Biochemist: The target is a HigA family addiction module antidote protein from Acidobacteriota: MVMQEGNIQRRVRPTHPGAVLRHMLEELTTDERDQFATLTPKELAKRLGVPARAINELIHERRAMTADMAIRLSRVFKTTPDIWMNLQKAVDLWDAAQANKNQYAKLRPIAA

The starting binder is a nanobody: DVQLVESGGGLVQPGGSLRLSCAYSGSGSTVLLTDWYRQAPGKERELVAGISGISKDGADSTNYADSVKGRFTISRDSAKNTVYLQMNSLKPEDTAVYYCNAFFISDVGVGSYWGQGTQVTVSS

Predicted structure:
């Protein structure tokens, strides 16, 4: 019985929520969409009420998405917090599966 | 995921009006920007108008190509998940296939979807 969701069996690492945020900011600040031309990581941090370092570390994938950050982002971008947390969940499951593949393969289901 | 349904195209005389609609749906996704593009035969696709609800004041932000300013109006009805392009004072040069593009975020990432396009023909 396969107990893992499809993300654990993926051939490619799921996109980190920080990379998603980075791509979002890049798209929002293009010249063709210049209504957001000033939404830099620094300006976003100011709107979120967090240090600029927190955003910079997140978009460079050096920091995990937390529930606190997910809630803050959801207010600014009018998303749900679940979008951000689900992105982090997928990465965490994939990373653990890759790092501990042999250890997990030894685990057996509890007999019915 | 986001699904888009475009409507409102047709044949109209110069000086006439049309209203295009882009309706979207999809649980677990948030549409951040909606743009209208157009493509005339033999030409590259070009941005016509864009709208977002993300702004400093919470009001919708809009932008327009110079060629349509004062004639076209983009608007959003959040209750109906629909973006409209009101096209007034239409000219033969406005003849094109008009495409809706939605930029969204979901729990698999960011991306955009294109509608299949709706034909607008301005001819006497």
């Amino acid at each position: 019985m396969v107990m893992q969701e499809g993300n654990i069996q993926r051939r490619v690492r799921p996109t980190h929520p920080g990379a998603v945020l980075r791509h979002m900011l890049e798209e929002l600040t293009t010249d063709e969409r210049d209504q957001f031309a000033t939404l830099t990581p620094k300006e976003l941090a100011k709107r979120l009420g967090v240090p600029a370092r927190a955003i910079n570390e997140l978009i460079h994938e050096r920091r995990a998405m937390t529930a606190d950050m997910a809630i803050r982002l959801s207010r600014v971008f009018k998303t749900t917090p679940d979008i951000w947390m689900n992105l982090q969940k997928a990465v965490d499951l994939w990373d653990a599966a890759q790092a501990n593949k042999n250890q997990y393969a030894k685990l057996r289901p509890i007999a019915a | 995921d986001v699904q888009l349904v475009e409507s409102g195209g047709g044949l109209v005389q110069p000086g006439g009006s049309l209203r295009l609609s882009c309706a979207y749906s999809g649980s677990g996704s948030t549409v951040l920007l909606t743009d209208w593009y157009r493509q005339a035969p033999g030409k590259e696709r070009e941005l016509v108008a864009g709208i977002s609800g993300i702004s400093k004041d919470g009001a919708d932000s809009t932008n327009y190509a110079d060629s349509v300013k004062g004639r076209f109006t983009i608007s959003r009805d959040s209750a109906k998940n629909t973006v409209y392009l009101q096209m007034n004072s239409l000219k033969p040069e406005d003849t094109a296939v008009y495409y809706c593009n939605a930029f969204f975020i979901s729990d698999v990432g960011v991306g955009s979807y294109w509608g299949q396009g709706t034909q607008v023909t301005v001819s006497s």

Where do they meet?

Structural biologist: Numbering runs sequentially along each chain, with no antibody scheme. The binder's CDR3 lies against helical target residues, including Val20, Met24, Glu27 and Ile83. CDR1 and CDR2 reach target loop residues such as Phe36, and binder Asp35 forms a salt bridge with target Arg33. Every structure and outcome here is a computer prediction, not a measurement.

Biochemist: Is the mutant with Leu33Phe, Ile105Trp and Ser106Val a gain or a loss for binding?

Structural biologist: A predicted loss, with no reliable pose. Binder Leu33 originally rests against target Leu28, Arg33 and Phe36, and Ile105 against target Val20, Ile83 and Trp84, while Ser106 only grazes the surface. Larger rings may crowd these sites, but the substitutions cannot be judged separately.

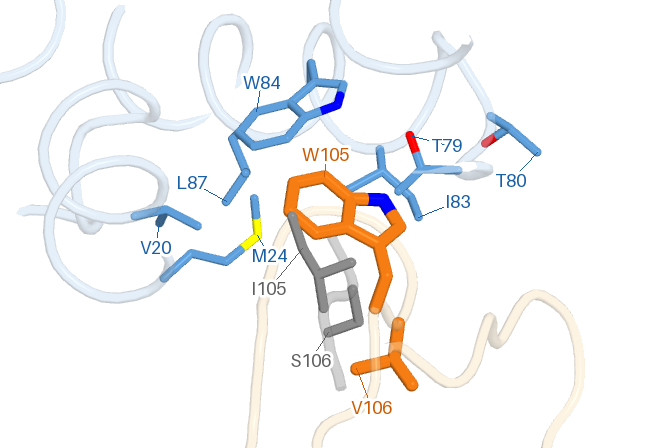
Ile105Trp and Ser106Val, overlaid on the earlier pose near target Val20, Ile83 and Trp84, with old side chains gray, new ones orange and target residues blue. In every panel, a dashed line is a polar contact in that particular model; the description keeps to bonds found in a majority of the models.

Biochemist: What does Asp107Ser do to binding strength?

Structural biologist: Predicted strength decreases, and the placement becomes uncertain. Binder Asp107 in CDR3 touches target Asn86. Serine is shorter and uncharged, so it may be a poorer partner for that amide.

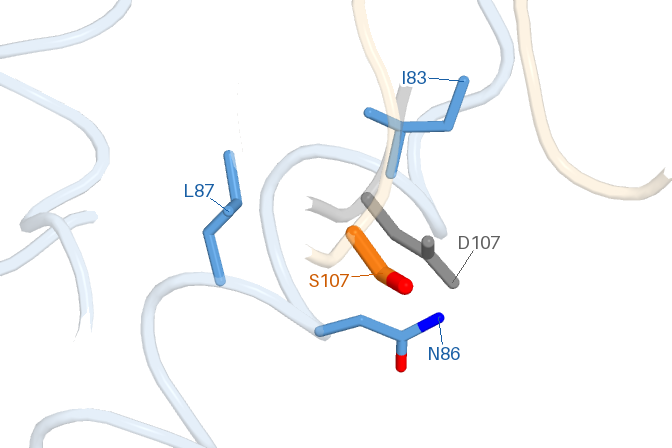
Asp107Ser beside target Ile83, Asn86 and Leu87.

Biochemist: Do Ile105Tyr and Gly109Tyr together reduce binding?

Structural biologist: Yes, in the prediction, and no dependable pose emerges. Binder Gly109 just brushes target Val20 and Leu87. Rings here and at 105 may be more than CDR3 can fit against the helices.

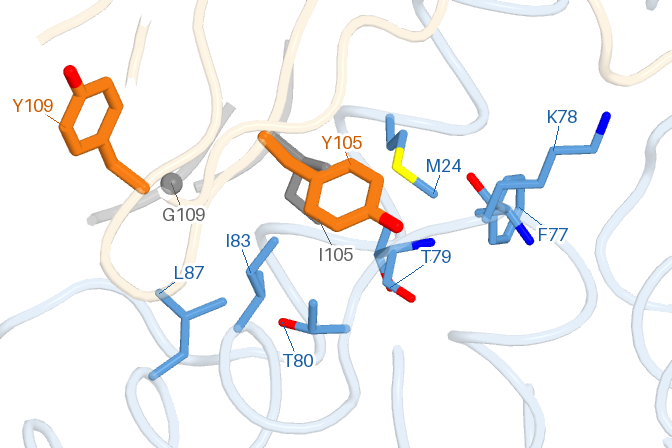
Ile105Tyr and Gly109Tyr, overlaid on the earlier pose near target Met24, Ile83 and Leu87.

Biochemist: What would you expect from Ile105Tyr alone?

Structural biologist: Expect weaker binding, again without a trustworthy pose. This substitution suffices for a loss, suggesting that the hydrophobic patch around target Val20, Ile83 and Trp84 suits a compact aliphatic group better than a phenol.

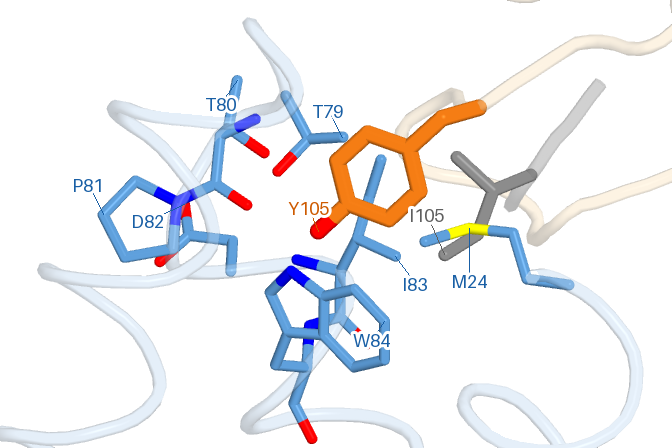
Ile105Tyr, overlaid on the earlier pose near target Met24, Ile83 and Trp84.

Biochemist: Could Ile105Phe with Asp107His cost the binder some grip?

Structural biologist: Yes, the predicted grip loosens, and the pose is unresolved. Omitting tyrosine's hydroxyl brings no rescue, although histidine also removes the carboxylate beside target Asn86, so either substitution could be responsible.

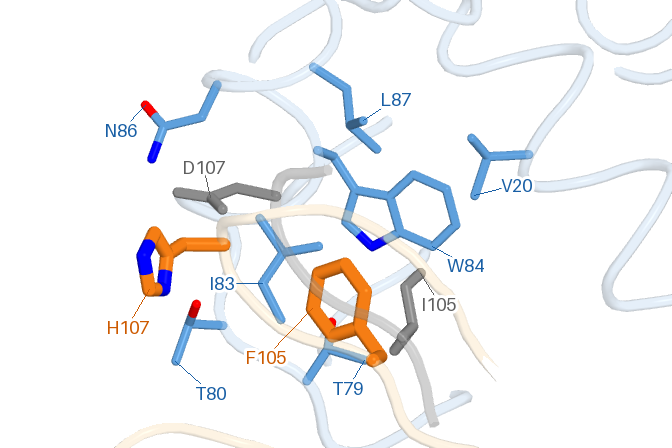
Ile105Phe and Asp107His, overlaid on the earlier pose near target Ile83, Trp84 and Asn86.

Biochemist: Which way does binding move with Ile51Ser and Ile54Val in CDR2?

Structural biologist: Downward in the model, with no settled pose. Binder Ile54 lies against target Phe36 and Phe77, which valine may reach less well. Ile51 has no lasting target contact but might support its own loop.

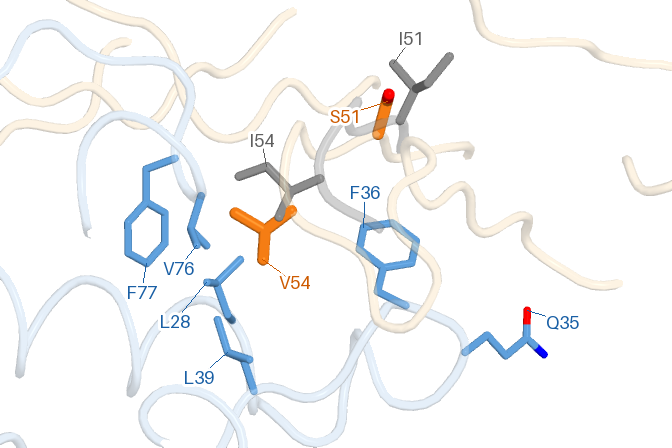
Ile54Val and Ile51Ser, with target Leu28, Phe36 and Phe77.

Biochemist: Is Ser112Arg a gain or a loss?

Structural biologist: A large predicted gain. Binder Ser112 in CDR3 has no consistent partner, whereas arginine reaches target Glu27 and forms a salt bridge. That apparently outweighs the nearby positive charge of target Arg33. Binder framework residue Asn63 also picks up target Gln35. This becomes the best design so far.

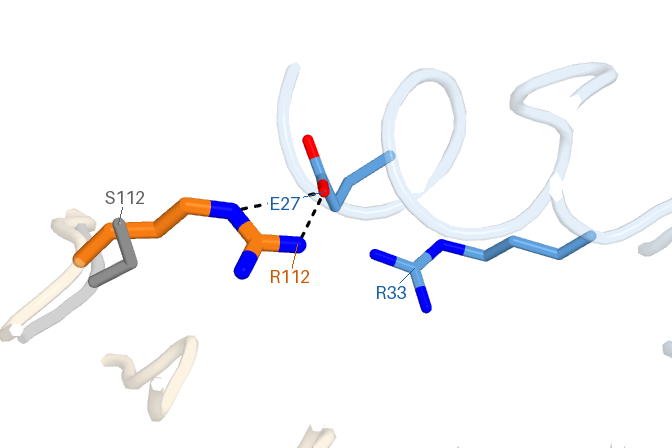
Ser112Arg with target Glu27 and Arg33.

Biochemist: What is the impact of Asp107Ser, Val108Leu and Arg112Gln on that design?

Structural biologist: Computed binding strength decreases sharply, leaving no credible pose. Glutamine cannot keep the salt bridge to target Glu27, and Asp107Ser is already unfavorable alone. Binder Val108 only skims target Leu87, and leucine's share is unknown.

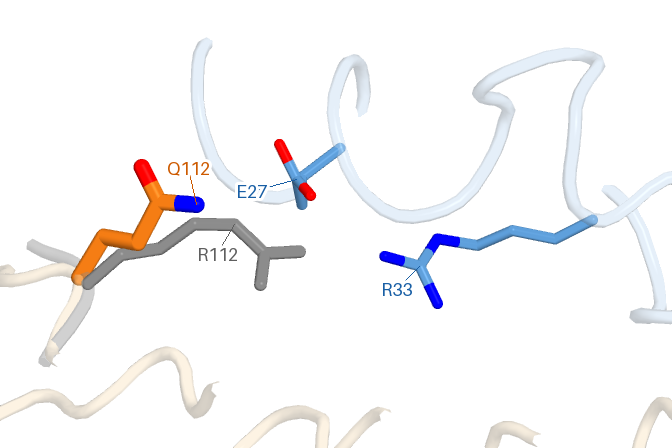
Arg112Gln, overlaid on the earlier pose beside target Glu27 and Arg33.

Biochemist: Does Ile105Ser reduce binding?

Structural biologist: Yes, greatly, by prediction, and the binder cannot be placed reliably. A small polar side chain probably leaves the hydrophobic surface around target Ile83 poorly covered. Position 105 thus seems sensitive to polarity as well as size.

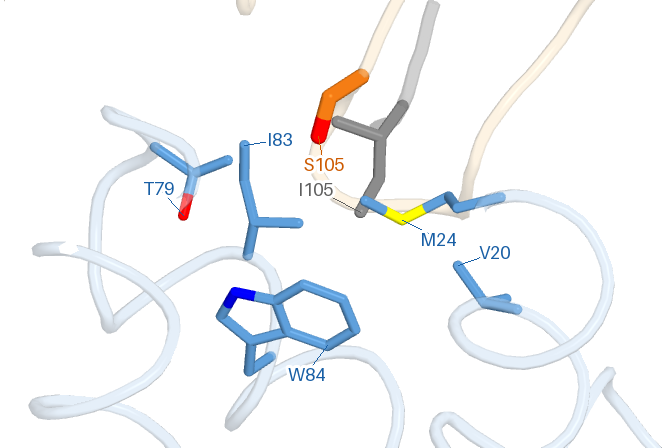
Ile105Ser, overlaid on the earlier pose near target Val20, Ile83 and Trp84.

Biochemist: What would you expect from Ser106Arg?

Structural biologist: Expect much weaker binding. Like serine, arginine only grazes target Ile83 and Leu87. Farther off, binder Leu33 loses target Phe36, and binder Leu47 trades target Glu32 for Arg33. The local contacts do not explain so large a drop.

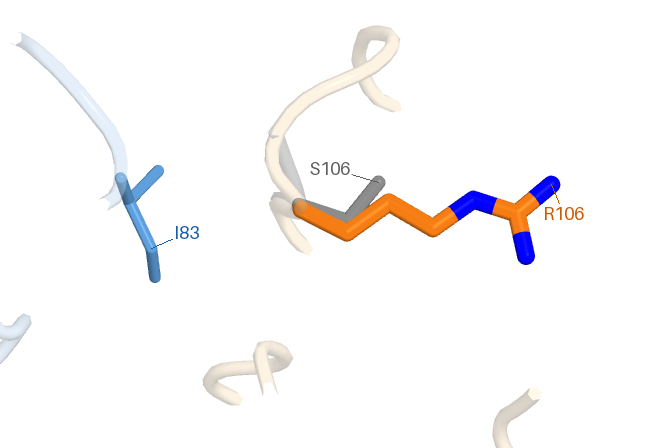
Ser106Arg near target Ile83.

Biochemist: Could Phe103Trp with Ile105Pro loosen the grip?

Structural biologist: Yes, the modelled grip loosens greatly, and no convincing pose remains. Binder Phe103 sits against target Met24 and Glu27. Tryptophan may overfill that space, or proline may distort the CDR3 backbone.

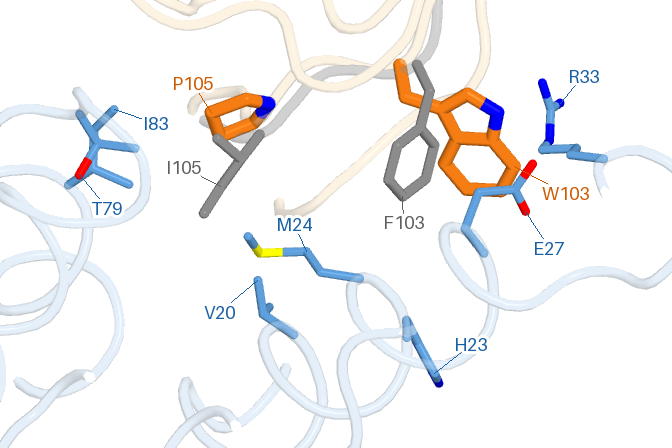
Ile105Pro and Phe103Trp, overlaid on the earlier pose near target Met24, Glu27 and Ile83.

Biochemist: Which direction does binding take with Asp35Asn, Ser55Arg and Arg112Asn?

Structural biologist: Steeply downward in the prediction, with the pose uncertain. The asparagines remove the charges that pair with target Arg33 and Glu27. Binder Ser55 has a backbone hydrogen bond with target Arg47, where another arginine might be repelled. Any of these could contribute.

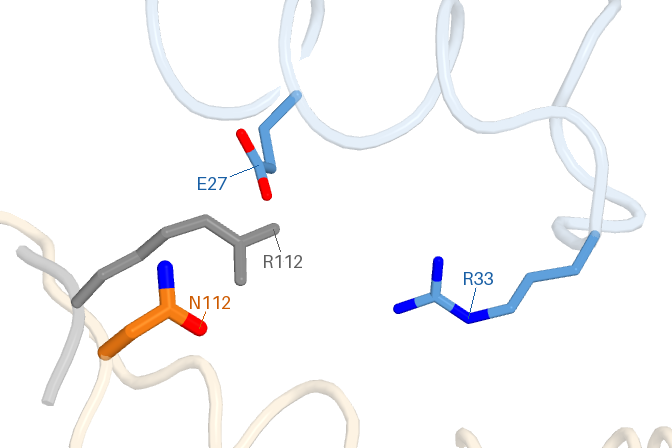
Arg112Asn with target Glu27 and Arg33.

Biochemist: Are Leu32Ile, Leu33Asp and Ser52Asn together a gain or a loss?

Structural biologist: A large predicted loss. Binder Ile32 keeps target Met24 and adds Leu28 and Phe77, and binder Asp33 forms a salt bridge with target Arg33. However, positions 33 and 52 both give up target Phe36, with Asn52 merely brushing target Ala37. I infer that covering this ring matters more than the new contacts.

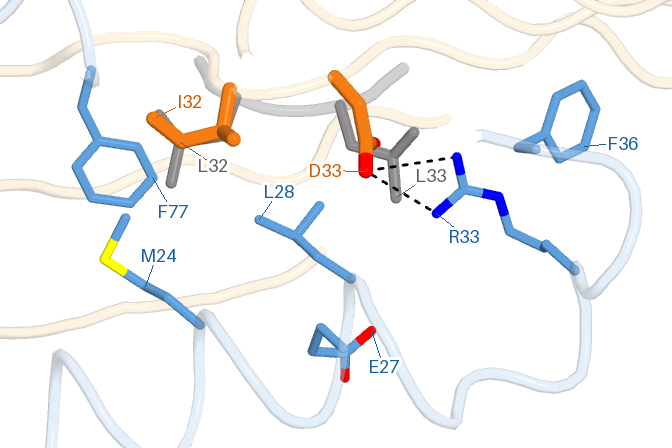
Leu32Ile and Leu33Asp among target Met24, Leu28, Arg33, Phe36 and Phe77.

Biochemist: How do Ser55Arg and Asp107Ala affect binding strength?

Structural biologist: Predicted strength decreases heavily, with no firm pose. Alanine offers target Asn86 no polar side chain, and arginine again brings positive charge near target Arg47. Their effects are not separable.

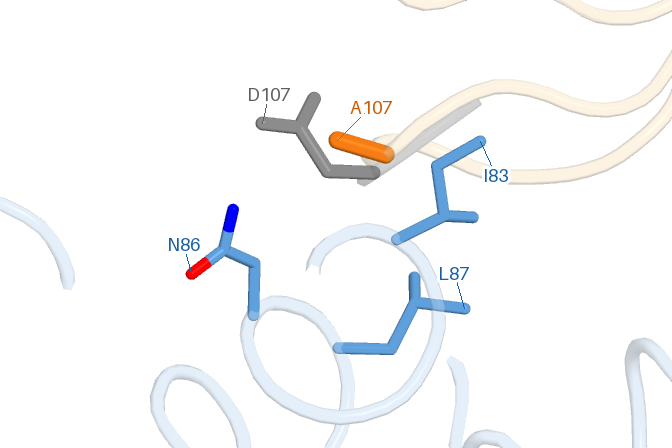
Asp107Ala beside target Ile83, Asn86 and Leu87.

Biochemist: Does Gly28Phe in CDR1 reduce binding?

Structural biologist: Yes, the model has it weakening. Glycine lightly touches target Ile83, while phenylalanine finds no stable partner. Binder Ile105 also loses target Val20, and binder Asp107 loses target Asn86, so the cost may be indirect.

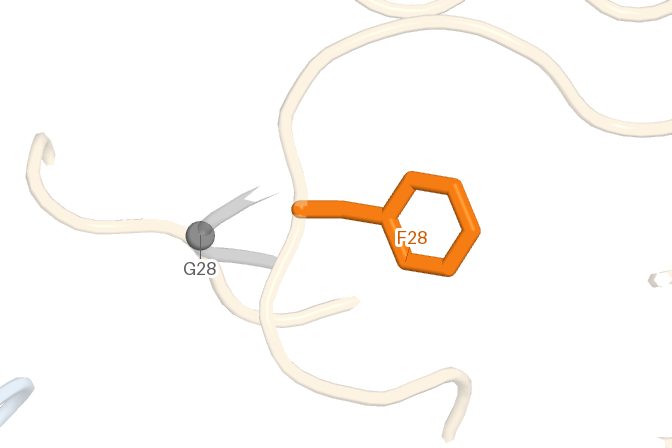
Gly28Phe, with no target residue close enough to be drawn.

Biochemist: What would you expect from Gly28Tyr with Ser29Asp?

Structural biologist: Expect stronger binding. Binder Ser29 has no regular partner, but aspartate settles against target Thr79, Thr80 and Ile83, hydrogen bonding to the backbone and side chain of Thr80. Tyrosine stays off the target, so aspartate is the likelier cause, though it is not isolated. Elsewhere, binder Leu32, Phe103 and Val110 gain contacts, while Ile105 loses target Val20 and Trp84. Both substitutions enter the best design so far.

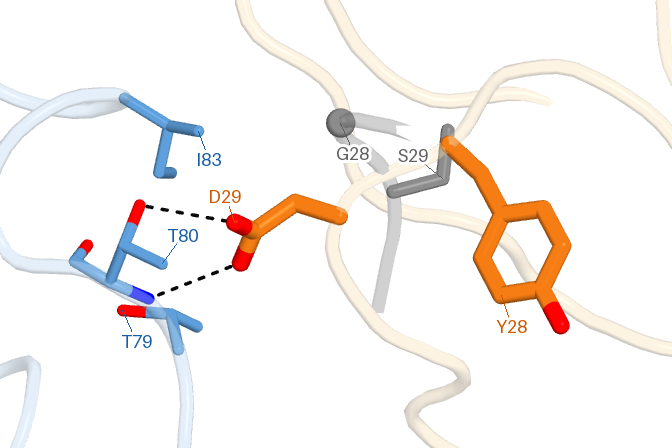
Ser29Asp and Gly28Tyr, with target Thr79, Thr80 and Ile83.

Biochemist: Could Lys56Leu in CDR2 cost some grip?

Structural biologist: No, the predicted grip stays about as before. Leucine keeps lysine's contact with target Arg47 and adds Phe36, and binder Asp57 gains a salt bridge with that arginine. Binder Ile54 trades target Leu28 for Phe36, and binder Asn63 loses target Gln35. These shifts seem to cancel, and the substitution is not kept.

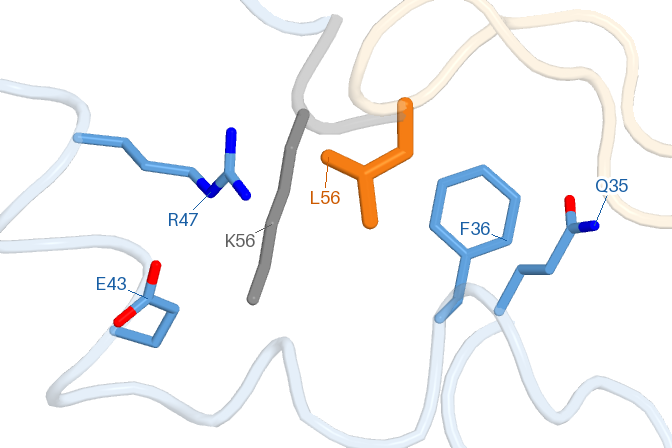
Lys56Leu near target Gln35, Phe36, Glu43 and Arg47.

Biochemist: Which way does binding go with Asp29Ser and Thr30Val?

Structural biologist: Far downward, as computed. Binder Ser29 retains only target Ile83, losing the hydrogen bonding to Thr80. Valine still touches target Thr79 but lacks threonine's hydroxyl, and the hydrogen bond to the backbone of target Lys78 disappears. Together they suggest that this loop needs polar partners.

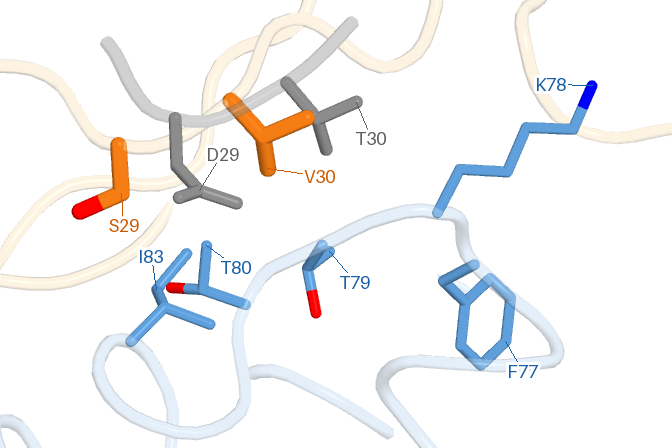
Asp29Ser and Thr30Val beside target Lys78, Thr79, Thr80 and Ile83.

Biochemist: Is the mutant with Gly53Asn, Lys56Leu and Ile105Val a gain or a loss?

Structural biologist: A predicted gain, and all three are kept. Binder Gly53 only skims target Lys78, whereas Asn53 hydrogen bonds to the backbone of target Phe77 and, through its own backbone, to Lys78. Binder Leu56 now meets target Ala37 and Leu39, with a backbone hydrogen bond to Arg47. Binder Val105 keeps target Met24 but gives up Ile83. Since Lys56Leu alone is neutral, asparagine is a plausible source, but valine or the combination could matter.

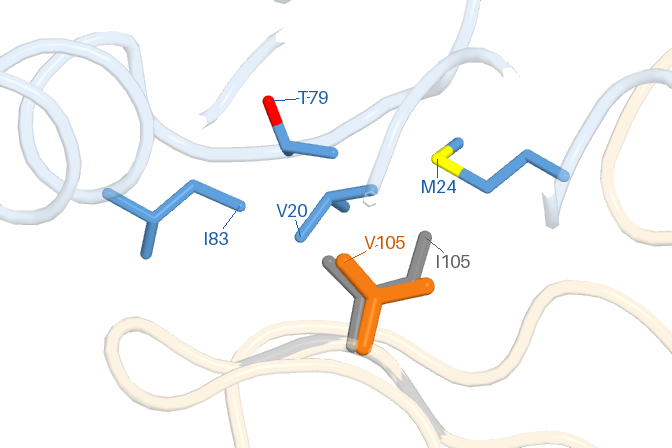
Ile105Val among target Val20, Met24, Thr79 and Ile83.

Biochemist: Which design comes out best overall?

Structural biologist: That last one, which has a confidently modelled interface and is predicted to bind far better than the start. It carries Gly28Tyr, Ser29Asp, Gly53Asn, Lys56Leu, Ile105Val and Ser112Arg: DVQLVESGGGLVQPGGSLRLSCAYSGSYDTVLLTDWYRQAPGKERELVAGISNISLDGADSTNYADSVKGRFTISRDSAKNTVYLQMNSLKPEDTAVYYCNAFFVSDVGVGRYWGQGTQVTVSS

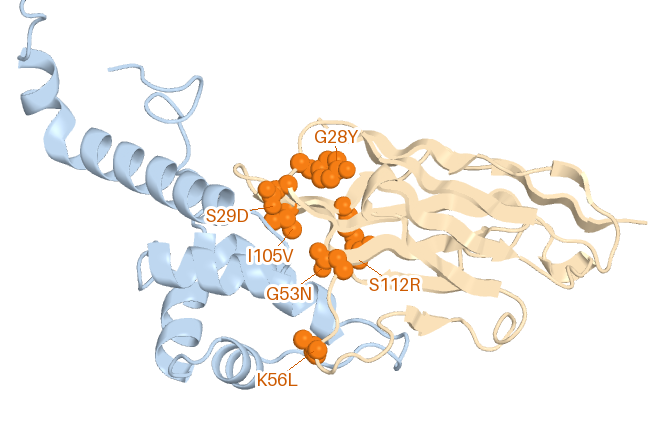
The whole final complex, with the target pale blue, the binder pale orange and side chains that differ from the start as orange spheres.

Biochemist: So what does this target want from a binder?

Structural biologist: The predictions favor a hydrophobic center with well-placed polar partners around it. Binder Leu32, Leu33, Ile54 and Phe103 cover target Met24, Leu28, Phe36 and Phe77, and position 105 does best with a branched aliphatic side chain, isoleucine or valine. The clearest single gain is arginine at 112, facing target Glu27, while binder Asp35 pairs with target Arg33. The target stretch from Phe77 to Thr80 takes hydrogen bonds from binder Asp29, Thr30 and Asn53, and target Asn86 suits aspartate at 107.

The predictions argue against tyrosine or serine at 105, serine at 107, arginine at 106 and phenylalanine at 28. With less certainty, because the evidence comes from combined substitutions, they also disfavor other rings at 105, uncovering target Phe36, neutralizing the salt bridges and removing the hydrogen bonding at binder positions 29 and 30.